Side-chain substitutions in a nanobody against an Emticicia DUF7668 protein

The surface this nanobody covers on its target, a DUF7668 domain-containing protein from an unclassified Emticicia, is a stretch of β-sheet and its bordering loops. Acidic side chains lie among aromatic ones, and a leucine ends the chain. All structures and binding outcomes here come from computation, not experiment.

Target sequence: MKKNNIEKILKKVVEYLTDGNYNLVYENDKNKRLSIAEIETAIKEYNGTISFPPNNAFDNFYDYNDESSNENFIEFNLWFDNSESDLTLSITIYETGEYSIEDIHVL

Starting nanobody: QVQLVETGGGLVQAGGSLRLSCAASGNDFKFIIMGWYRQAPGKQRELVAAISITGFPKYADSVQGRFTISRDNAKNAVYLQMNSLTPEDTAVYFCNALRRDLDNRRELIEYWGQGTQVTVSS

Folding the sequences together gives this model.
Amino acid sequence: MKKNNIEKILKKVVEYLTDGNYNLVYENDKNKRLSIAEIETAIKEYNGTISFPPNNAFDNFYDYNDESSNENFIEFNLWFDNSESDLTLSITIYETGEYSIEDIHVL
Amino acid sequence: QVQLVETGGGLVQAGGSLRLSCAASGNDFKFIIMGWYRQAPGKQRELVAAISITGFPKYADSVQGRFTISRDNAKNAVYLQMNSLTPEDTAVYFCNALRRDLDNRRELIEYWGQGTQVTVSS
Repeated sequence: MKKNNIEKILKKVVEYLTDGNYNLVYENDKNKRLSIAEIETAIKEYNGTISFPPNNAFDNFYDYNDESSNENFIEFNLWFDNSESDLTLSITIYETGEYSIEDIHVL
Repeated sequence: QVQLVETGGGLVQAGGSLRLSCAASGNDFKFIIMGWYRQAPGKQRELVAAISITGFPKYADSVQGRFTISRDNAKNAVYLQMNSLTPEDTAVYFCNALRRDLDNRRELIEYWGQGTQVTVSS
């Protein structure tokens, strides 16, 4: 999957999280491994206030797969108080534009 | 099967420097987190530094500014540069790594090295 397609979906999910739209994150999650409450708790119990990253931050993710894959497993650090944090979004992004939240985990 | 092998420990005088290295063997996967813990005699094991697969570092307050963690994802290795060492840094240093369980991606599998002794003399 091309990097730009990954970044597009990633931005959408992070926007939902930043806006507190946890129900939208959950409803659009293909596999629904985390409940709405688990998503909300992971964000709200972290010290600080979630903030939307600068655009260039979306270039900085780890992809376990390559561009030839039709699904890509991604690690991306969420931002709090306008700084990169150790709270990591683990997400699978599908070529269809769908996604699955795998985990939201601190370092 | 997977082994974490530490190198670079030893005896150093206060104010000195050491570089610890840890490499994983027996695996073809990457670790979401790699890092270093230390344990002095009679003390609890404590985090020294950790680094995410994206390269984001985290440090214990006691080592901030003196120690630098880095990783080489291609070599499955993590490094700890330790500067301005004091006798209070004397401990066994353990390499630690966490991987995603490919069958249950919410689960992390934890690995530990055998440890390497660091001794800082006054």

Numbering is sequential along each chain, with no antibody scheme applied. Substitutions are always in the binder, and each trial is compared with the parent, the best design so far.

Trial 1 makes S52T/I53V in CDR2. Ser52 grazes target Asn77 and Leu107, while Ile53 rests on target Tyr62, Tyr64 and Glu75. Following these substitutions, the complex shows essentially unchanged predicted binding, and the parent stays. Thr52 meets target Leu107, while the shorter Val53 loses Tyr64, so the small changes may offset each other.

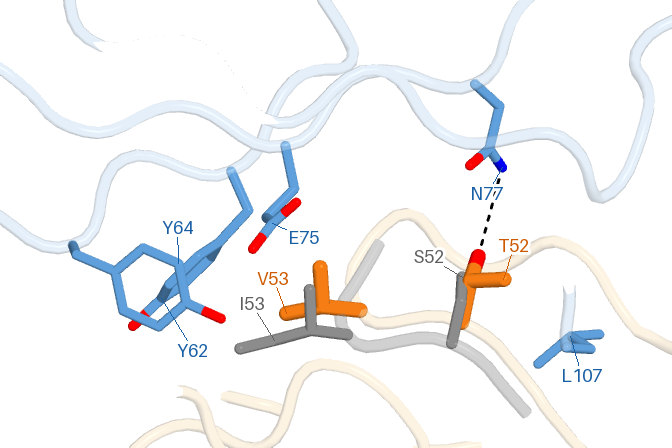
S52T/I53V near target Tyr62, Tyr64, Glu75, Asn77 and Leu107, with old side chains gray, new ones orange and target residues blue. Here and below, any dashes link polar atoms that lie close in one sampled model; the text counts only contacts that most of the models share.

Trial 2 makes F56E/R105N. Phe56 in CDR2 lies against the target's Glu84–Ser85–Asp86 loop. Arg105 in CDR3 touches target Phe73, hydrogen-bonds to Thr92 and forms a salt bridge with Glu102. This binder is predicted to underperform the parent by far, and no reliable pose emerges. Glutamate may be repelled by the acidic loop, and asparagine lacks arginine's reach and charge.

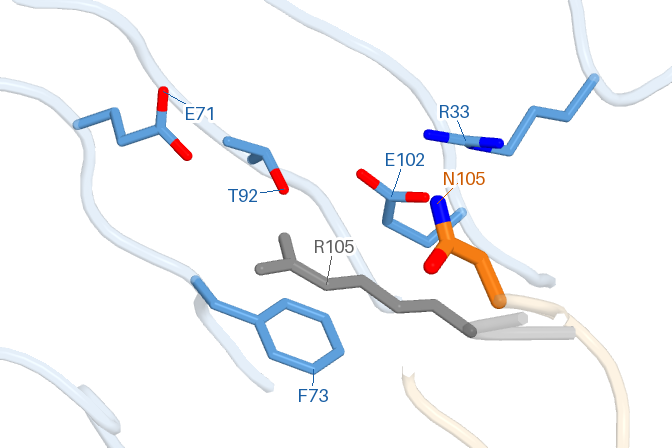
R105N, overlaid on the parent's pose, near target Phe73, Thr92 and Glu102.

Trial 3 makes P57V/L108V. Pro57 in CDR2 only brushes target Leu107, and Leu108 in CDR3 has no stable partner. In the model the pair seems binding-neutral, and it is not kept. Neither valine holds a target contact, consistent with peripheral positions.

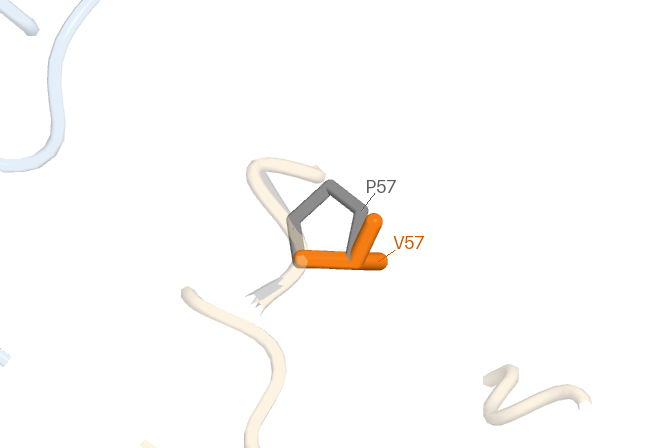
P57V, with no target residue close enough to draw.

Trial 4 makes I53N/R106Q. Ile53 sits against the target's tyrosines, while Arg106 in CDR3 bonds to the backbone of target Arg33, touches Leu34 and pairs with Glu38. Per the model, the substitutions probably lower affinity sharply. The binder's placement becomes uncertain, perhaps because both nonpolar packing and a charge pair are sacrificed.

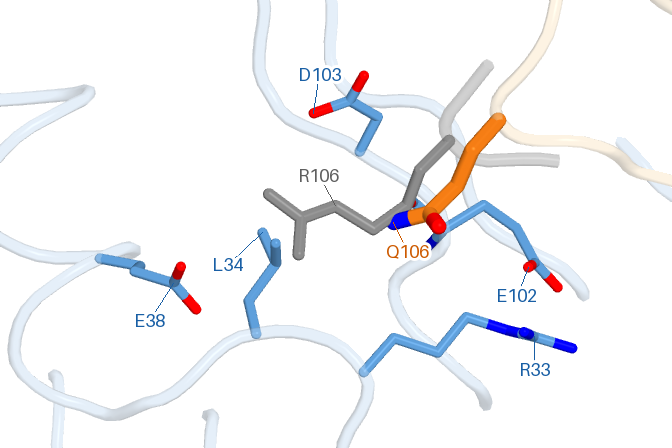
R106Q near target Arg33, Leu34 and Glu38.

Trial 5 makes I51L/T54S in CDR2. Ile51 skims target Leu107; Thr54 touches target Phe61 and Glu75 and hydrogen-bonds to Asn77. Following the change, the complex shows impaired predicted binding. Leu51 makes no steady contact, and Ser54 keeps the hydrogen bond but loses the packing, which suggests that threonine's methyl group is useful.

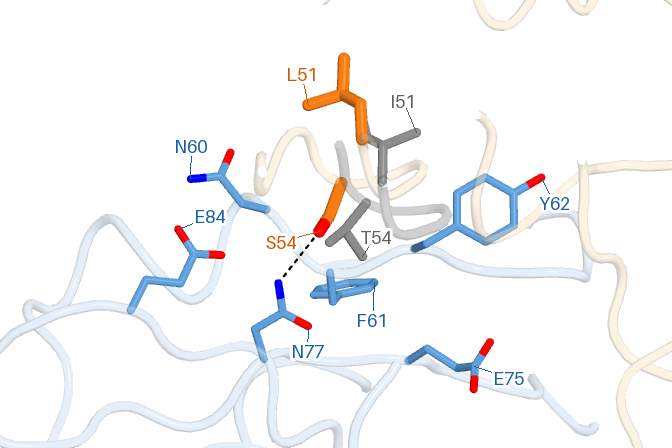
I51L/T54S near target Phe61, Glu75 and Asn77.

Trial 6 makes I32Y/F56S. Ile32 in CDR1 leans on target Glu75, and Phe56 covers the acidic loop. The resulting binder is expected to fall far short of the parent, and its pose is unresolved. Tyrosine may crowd position 32, while serine offers little of the flat surface that phenylalanine lays against the loop.

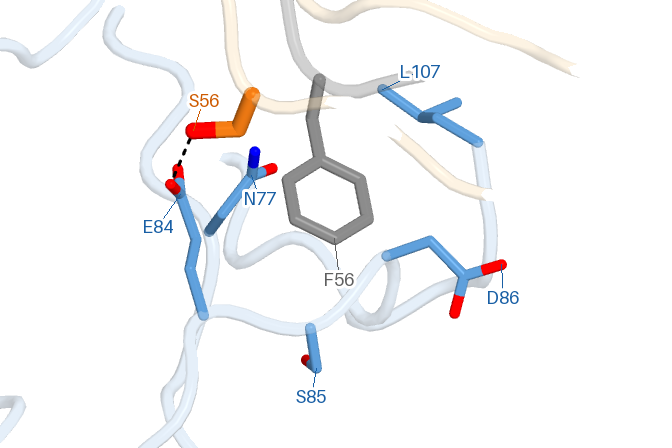
F56S beside target Glu84, Ser85 and Asp86.

Trial 7 makes I32F/T54S, changing residues that both touch target Glu75. The prediction suggests that this hurts binding severely, leaving no dependable pose. Since T54S accompanied a milder loss in trial 5, a ring at position 32 is again suspect.

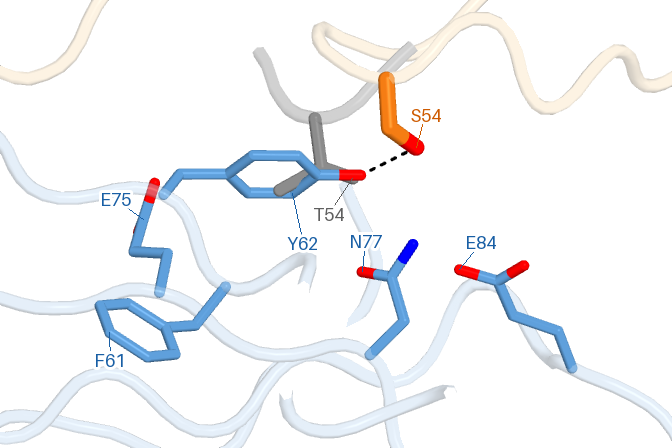
T54S near target Phe61, Glu75 and Asn77.

Trial 8 makes I51Y, replacing a residue at the very edge of target Leu107. According to the model, it probably leaves affinity about the same, and the parent stands. Tyr51 finds no lasting partner. Tolerance of so large a change hints that T54S was the costlier substitution in trial 5.

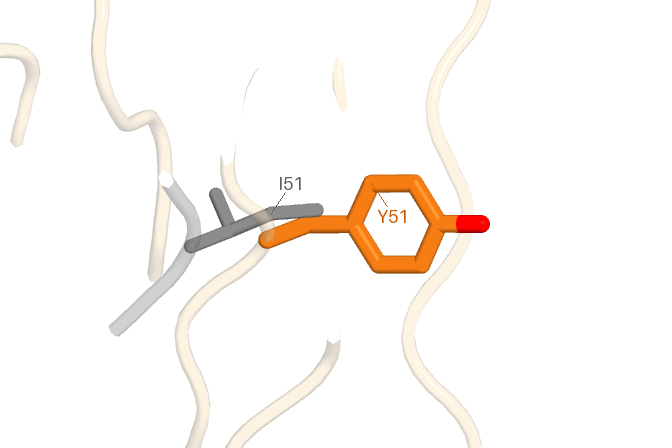
I51Y, with no target residue within drawing range.

Trial 9 makes I33L in CDR1, where Ile33 contacts target Leu107. Following I33L, the complex shows improved predicted binding, and this becomes the parent. Leu33 keeps the contact, binder Ile32 now reaches Leu107 too, and binder Lys58 trades packing on it for a hydrogen bond to its backbone. Moving the side-chain branch outward plausibly improves the fit around the target's terminus.

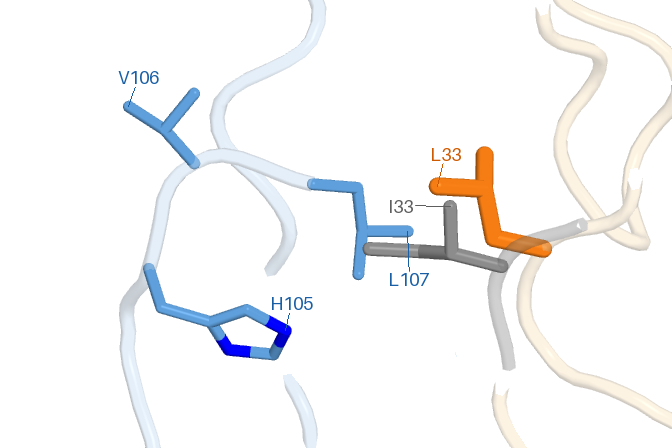
I33L beside target His105, Val106 and Leu107.

Trial 10 makes L33Y/S52K. Leu33 rests on target Leu107, and Ser52 lightly touches target Asn77. The variant is predicted to underperform the parent. Tyr33 still meets Leu107, and Lys52 touches it too and hydrogen-bonds to target Thr88 and the Asp86 backbone. However, binder Lys58 loses its salt bridge to Asp86 and its bond to Leu107, so the bulkier newcomers may displace a more valuable interaction.

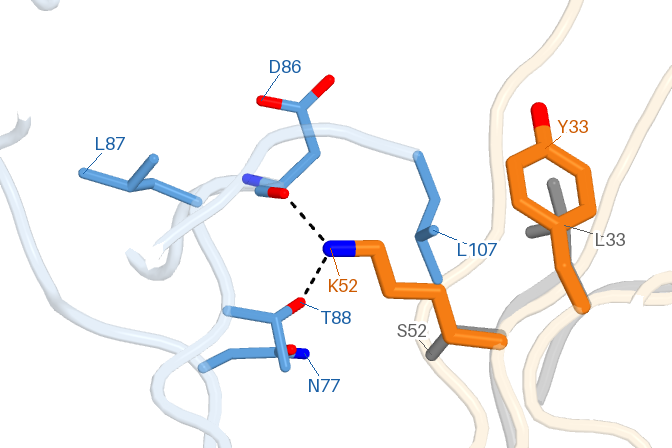
L33Y/S52K near target Asp86, Thr88 and Leu107.

Trial 11 makes I32V/S52D. Ile32 contacts target Glu75 and Leu107, and Ser52 is just within reach of target Asn77. In the model this pair seems to help binding, and it is carried forward. Val32 retains both contacts, and Asp52 hydrogen-bonds to Asn77, whose amide suits a carboxylate partner. Binder Arg105 and Arg106 also gain salt bridges to target Glu71 and Asp103, respectively. Either substitution could be responsible.

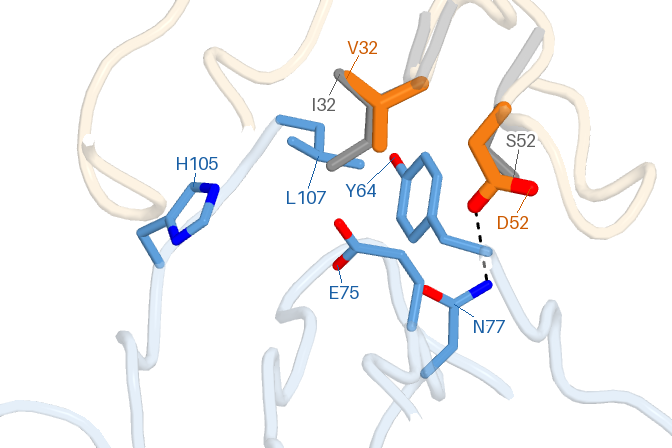
I32V/S52D near target Glu75, Asn77 and Leu107.

Trial 12 makes K58L in CDR2. Lys58 pairs with target Asp86 and bonds to the Leu107 backbone. Per the model, K58L probably lowers affinity drastically, with no settled pose. Leucine can make neither polar interaction, so this lone substitution points to the value of lysine's charged tip.

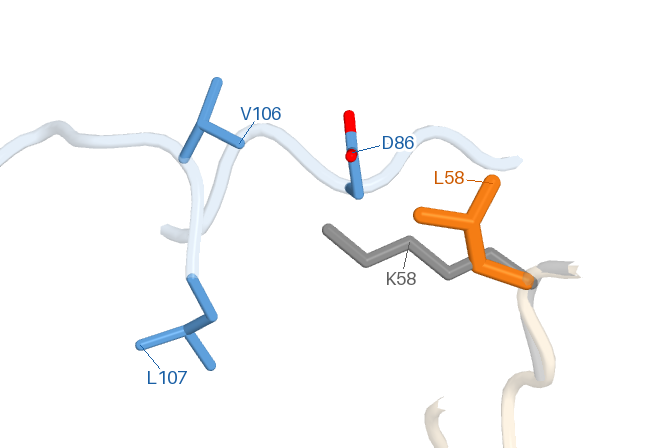
K58L, overlaid on the parent's pose, near target Asp86 and Leu107.

Trial 13 makes R106N. In this parent, Arg106 lies against target Glu102 and forms a salt bridge with Asp103. Following R106N, the complex shows heavily impaired predicted binding and cannot be placed reliably. A short, neutral amide apparently cannot replace a long cation here, which may also help explain trial 4.

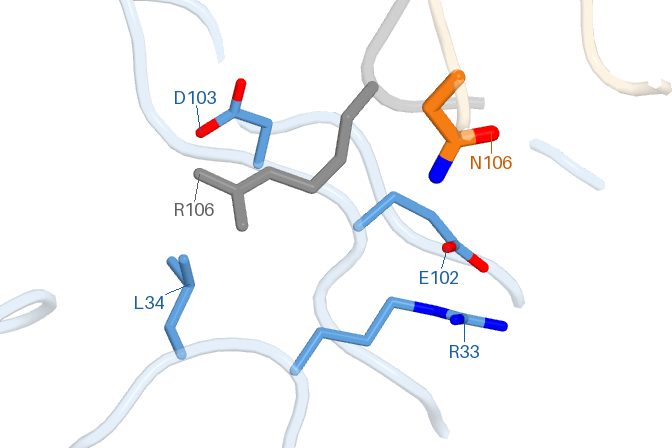
R106N, overlaid on the parent's pose, near target Glu102 and Asp103.

Trial 14 makes F56I/R105L. Phe56 covers the acidic loop, and Arg105 spans target Glu71, Phe73, Thr92 and Glu102. This binder is computed to trail the parent badly, without a trustworthy pose. Both replacements are hydrophobic, but isoleucine lacks a flat ring and leucine cannot pair with glutamates.

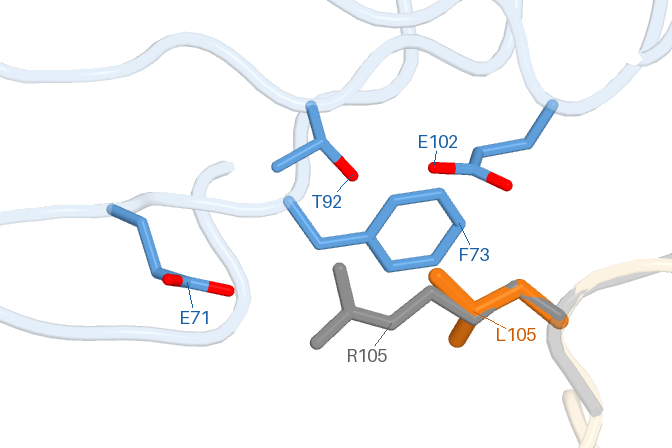
R105L near target Glu71, Phe73, Thr92 and Glu102.

Trial 15 makes L33I/R105G, restoring the original residue against target Leu107 and removing the side chain beside target Glu71 and Glu102. The combination appears to hurt predicted binding greatly. Ile33 still touches Leu107, but Gly105 holds no contact, and binder Lys58 loses its backbone hydrogen bond. Given trial 9, both substitutions likely contribute.

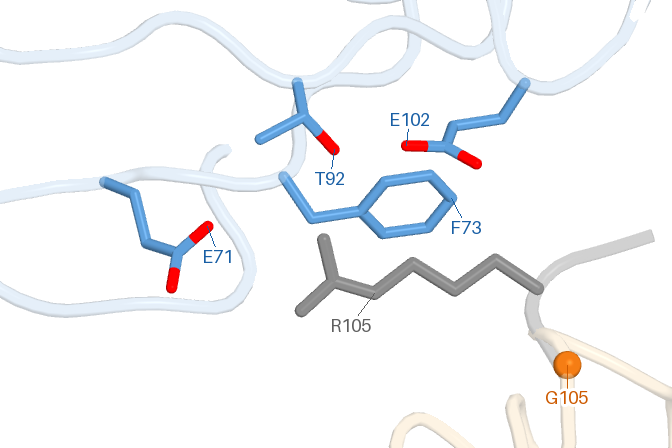
R105G near target Glu71, Phe73, Thr92 and Glu102.

Trial 16 makes R100Y/R106G in CDR3. Arg100 lies on target Tyr64 and Phe73, pairs with Glu75 and hydrogen-bonds to Ser90 and His105; Arg106 pairs with target Asp103. The model indicates that affinity probably falls steeply, and it finds no clear pose. Losing positive charge against an acidic sheet is a likely cause, but replacing Arg106 is costly by itself, so Arg100's share is unknown.

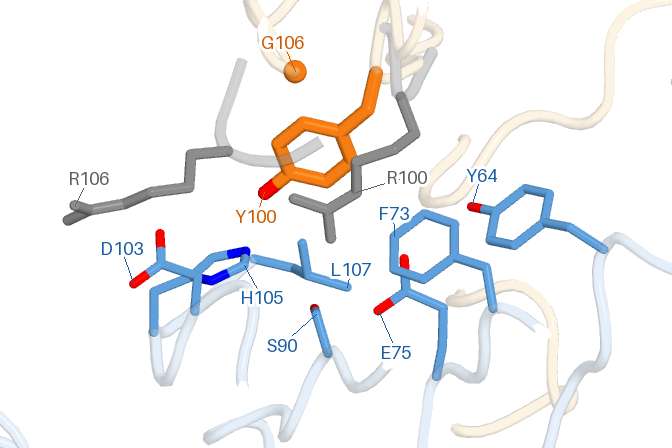
R100Y/R106G, overlaid on the parent's pose, near target Tyr64, Phe73, Glu75 and Asp103.

Trial 17 makes V32D/D52T. Val32 touches target Glu75 and Leu107, and Asp52 bonds to target Asn77. Following these substitutions, predicted binding is severely impaired and the pose becomes doubtful. Thr52 was tolerated in trial 1, so suspicion falls more on Asp32, which would put a negative charge beside Glu75.

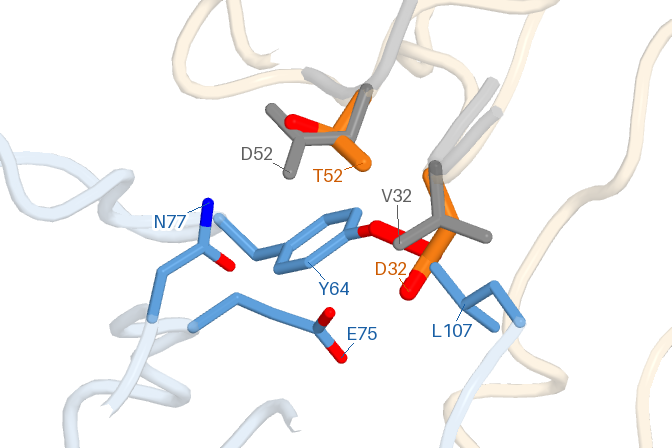
V32D/D52T near target Glu75, Asn77 and Leu107.

Trial 18 makes L102F/R106Q in CDR3. Leu102 nestles against target Tyr64 and Phe73, and Arg106 engages target Glu102 and Asp103. The binder is predicted to underperform the parent by a wide margin, with no firm placement. Losing the arginine could account for this, so the effect of Phe102 remains unclear.

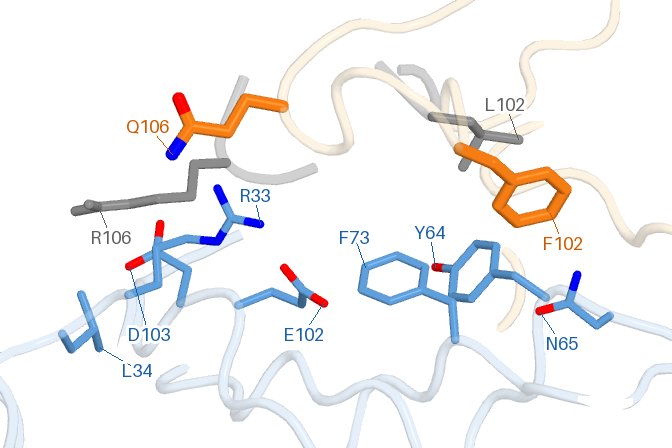
L102F/R106Q near target Tyr64, Phe73, Glu102 and Asp103.

Trial 19 makes L98K/D103E, at CDR3 positions with no steady hold on the target. In the model the pair seems to help binding, and it is kept. Lys98 just grazes target Leu107, binder Glu103 remains free, and binder Leu108 now packs against Leu107, while binder Lys58 loses its backbone bond there. These contacts do not clearly explain the gain.

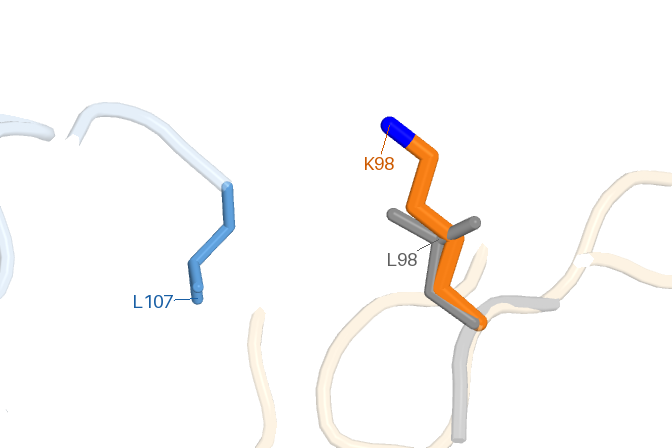
L98K near target Leu107.

The best design carries I32V/I33L/S52D/L98K/D103E. It is predicted to bind far better than the starting nanobody, with a confidently modelled interface.

Final nanobody: QVQLVETGGGLVQAGGSLRLSCAASGNDFKFVLMGWYRQAPGKQRELVAAIDITGFPKYADSVQGRFTISRDNAKNAVYLQMNSLTPEDTAVYFCNAKRRDLENRRELIEYWGQGTQVTVSS

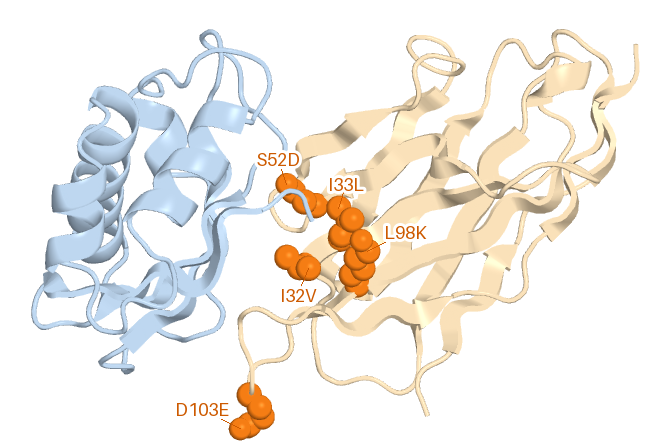
The final complex, with the target pale blue, the binder pale orange and side chains that differ from the start as orange spheres.

For this target, the predictions favor long cations facing the acidic residues: binder Lys58 at target Asp86, Arg100 at Glu75 and Arg105 at Glu102. They also favor Arg106, although its partners shift and it finally just rests against target Arg33. Single substitutions support Lys58 and Arg106 most directly.

Between these charges, the predictions favor modest aliphatic side chains, with binder Val32 and Leu33 around target Leu107, Ile53 on Tyr62, and Leu102 on Tyr64 and Phe73. Binder Asp52 and Thr54 supply hydrogen bonds to target Asn77, and Phe56 lays a ring against the acidic loop. Binder positions 51 and 57 appear tolerant. The changes to avoid are neutralizing the interface cations and, on the evidence of paired substitutions, placing a ring or an acid at 32, crowding 33 and 52, trimming Thr54 or removing the ring at 56.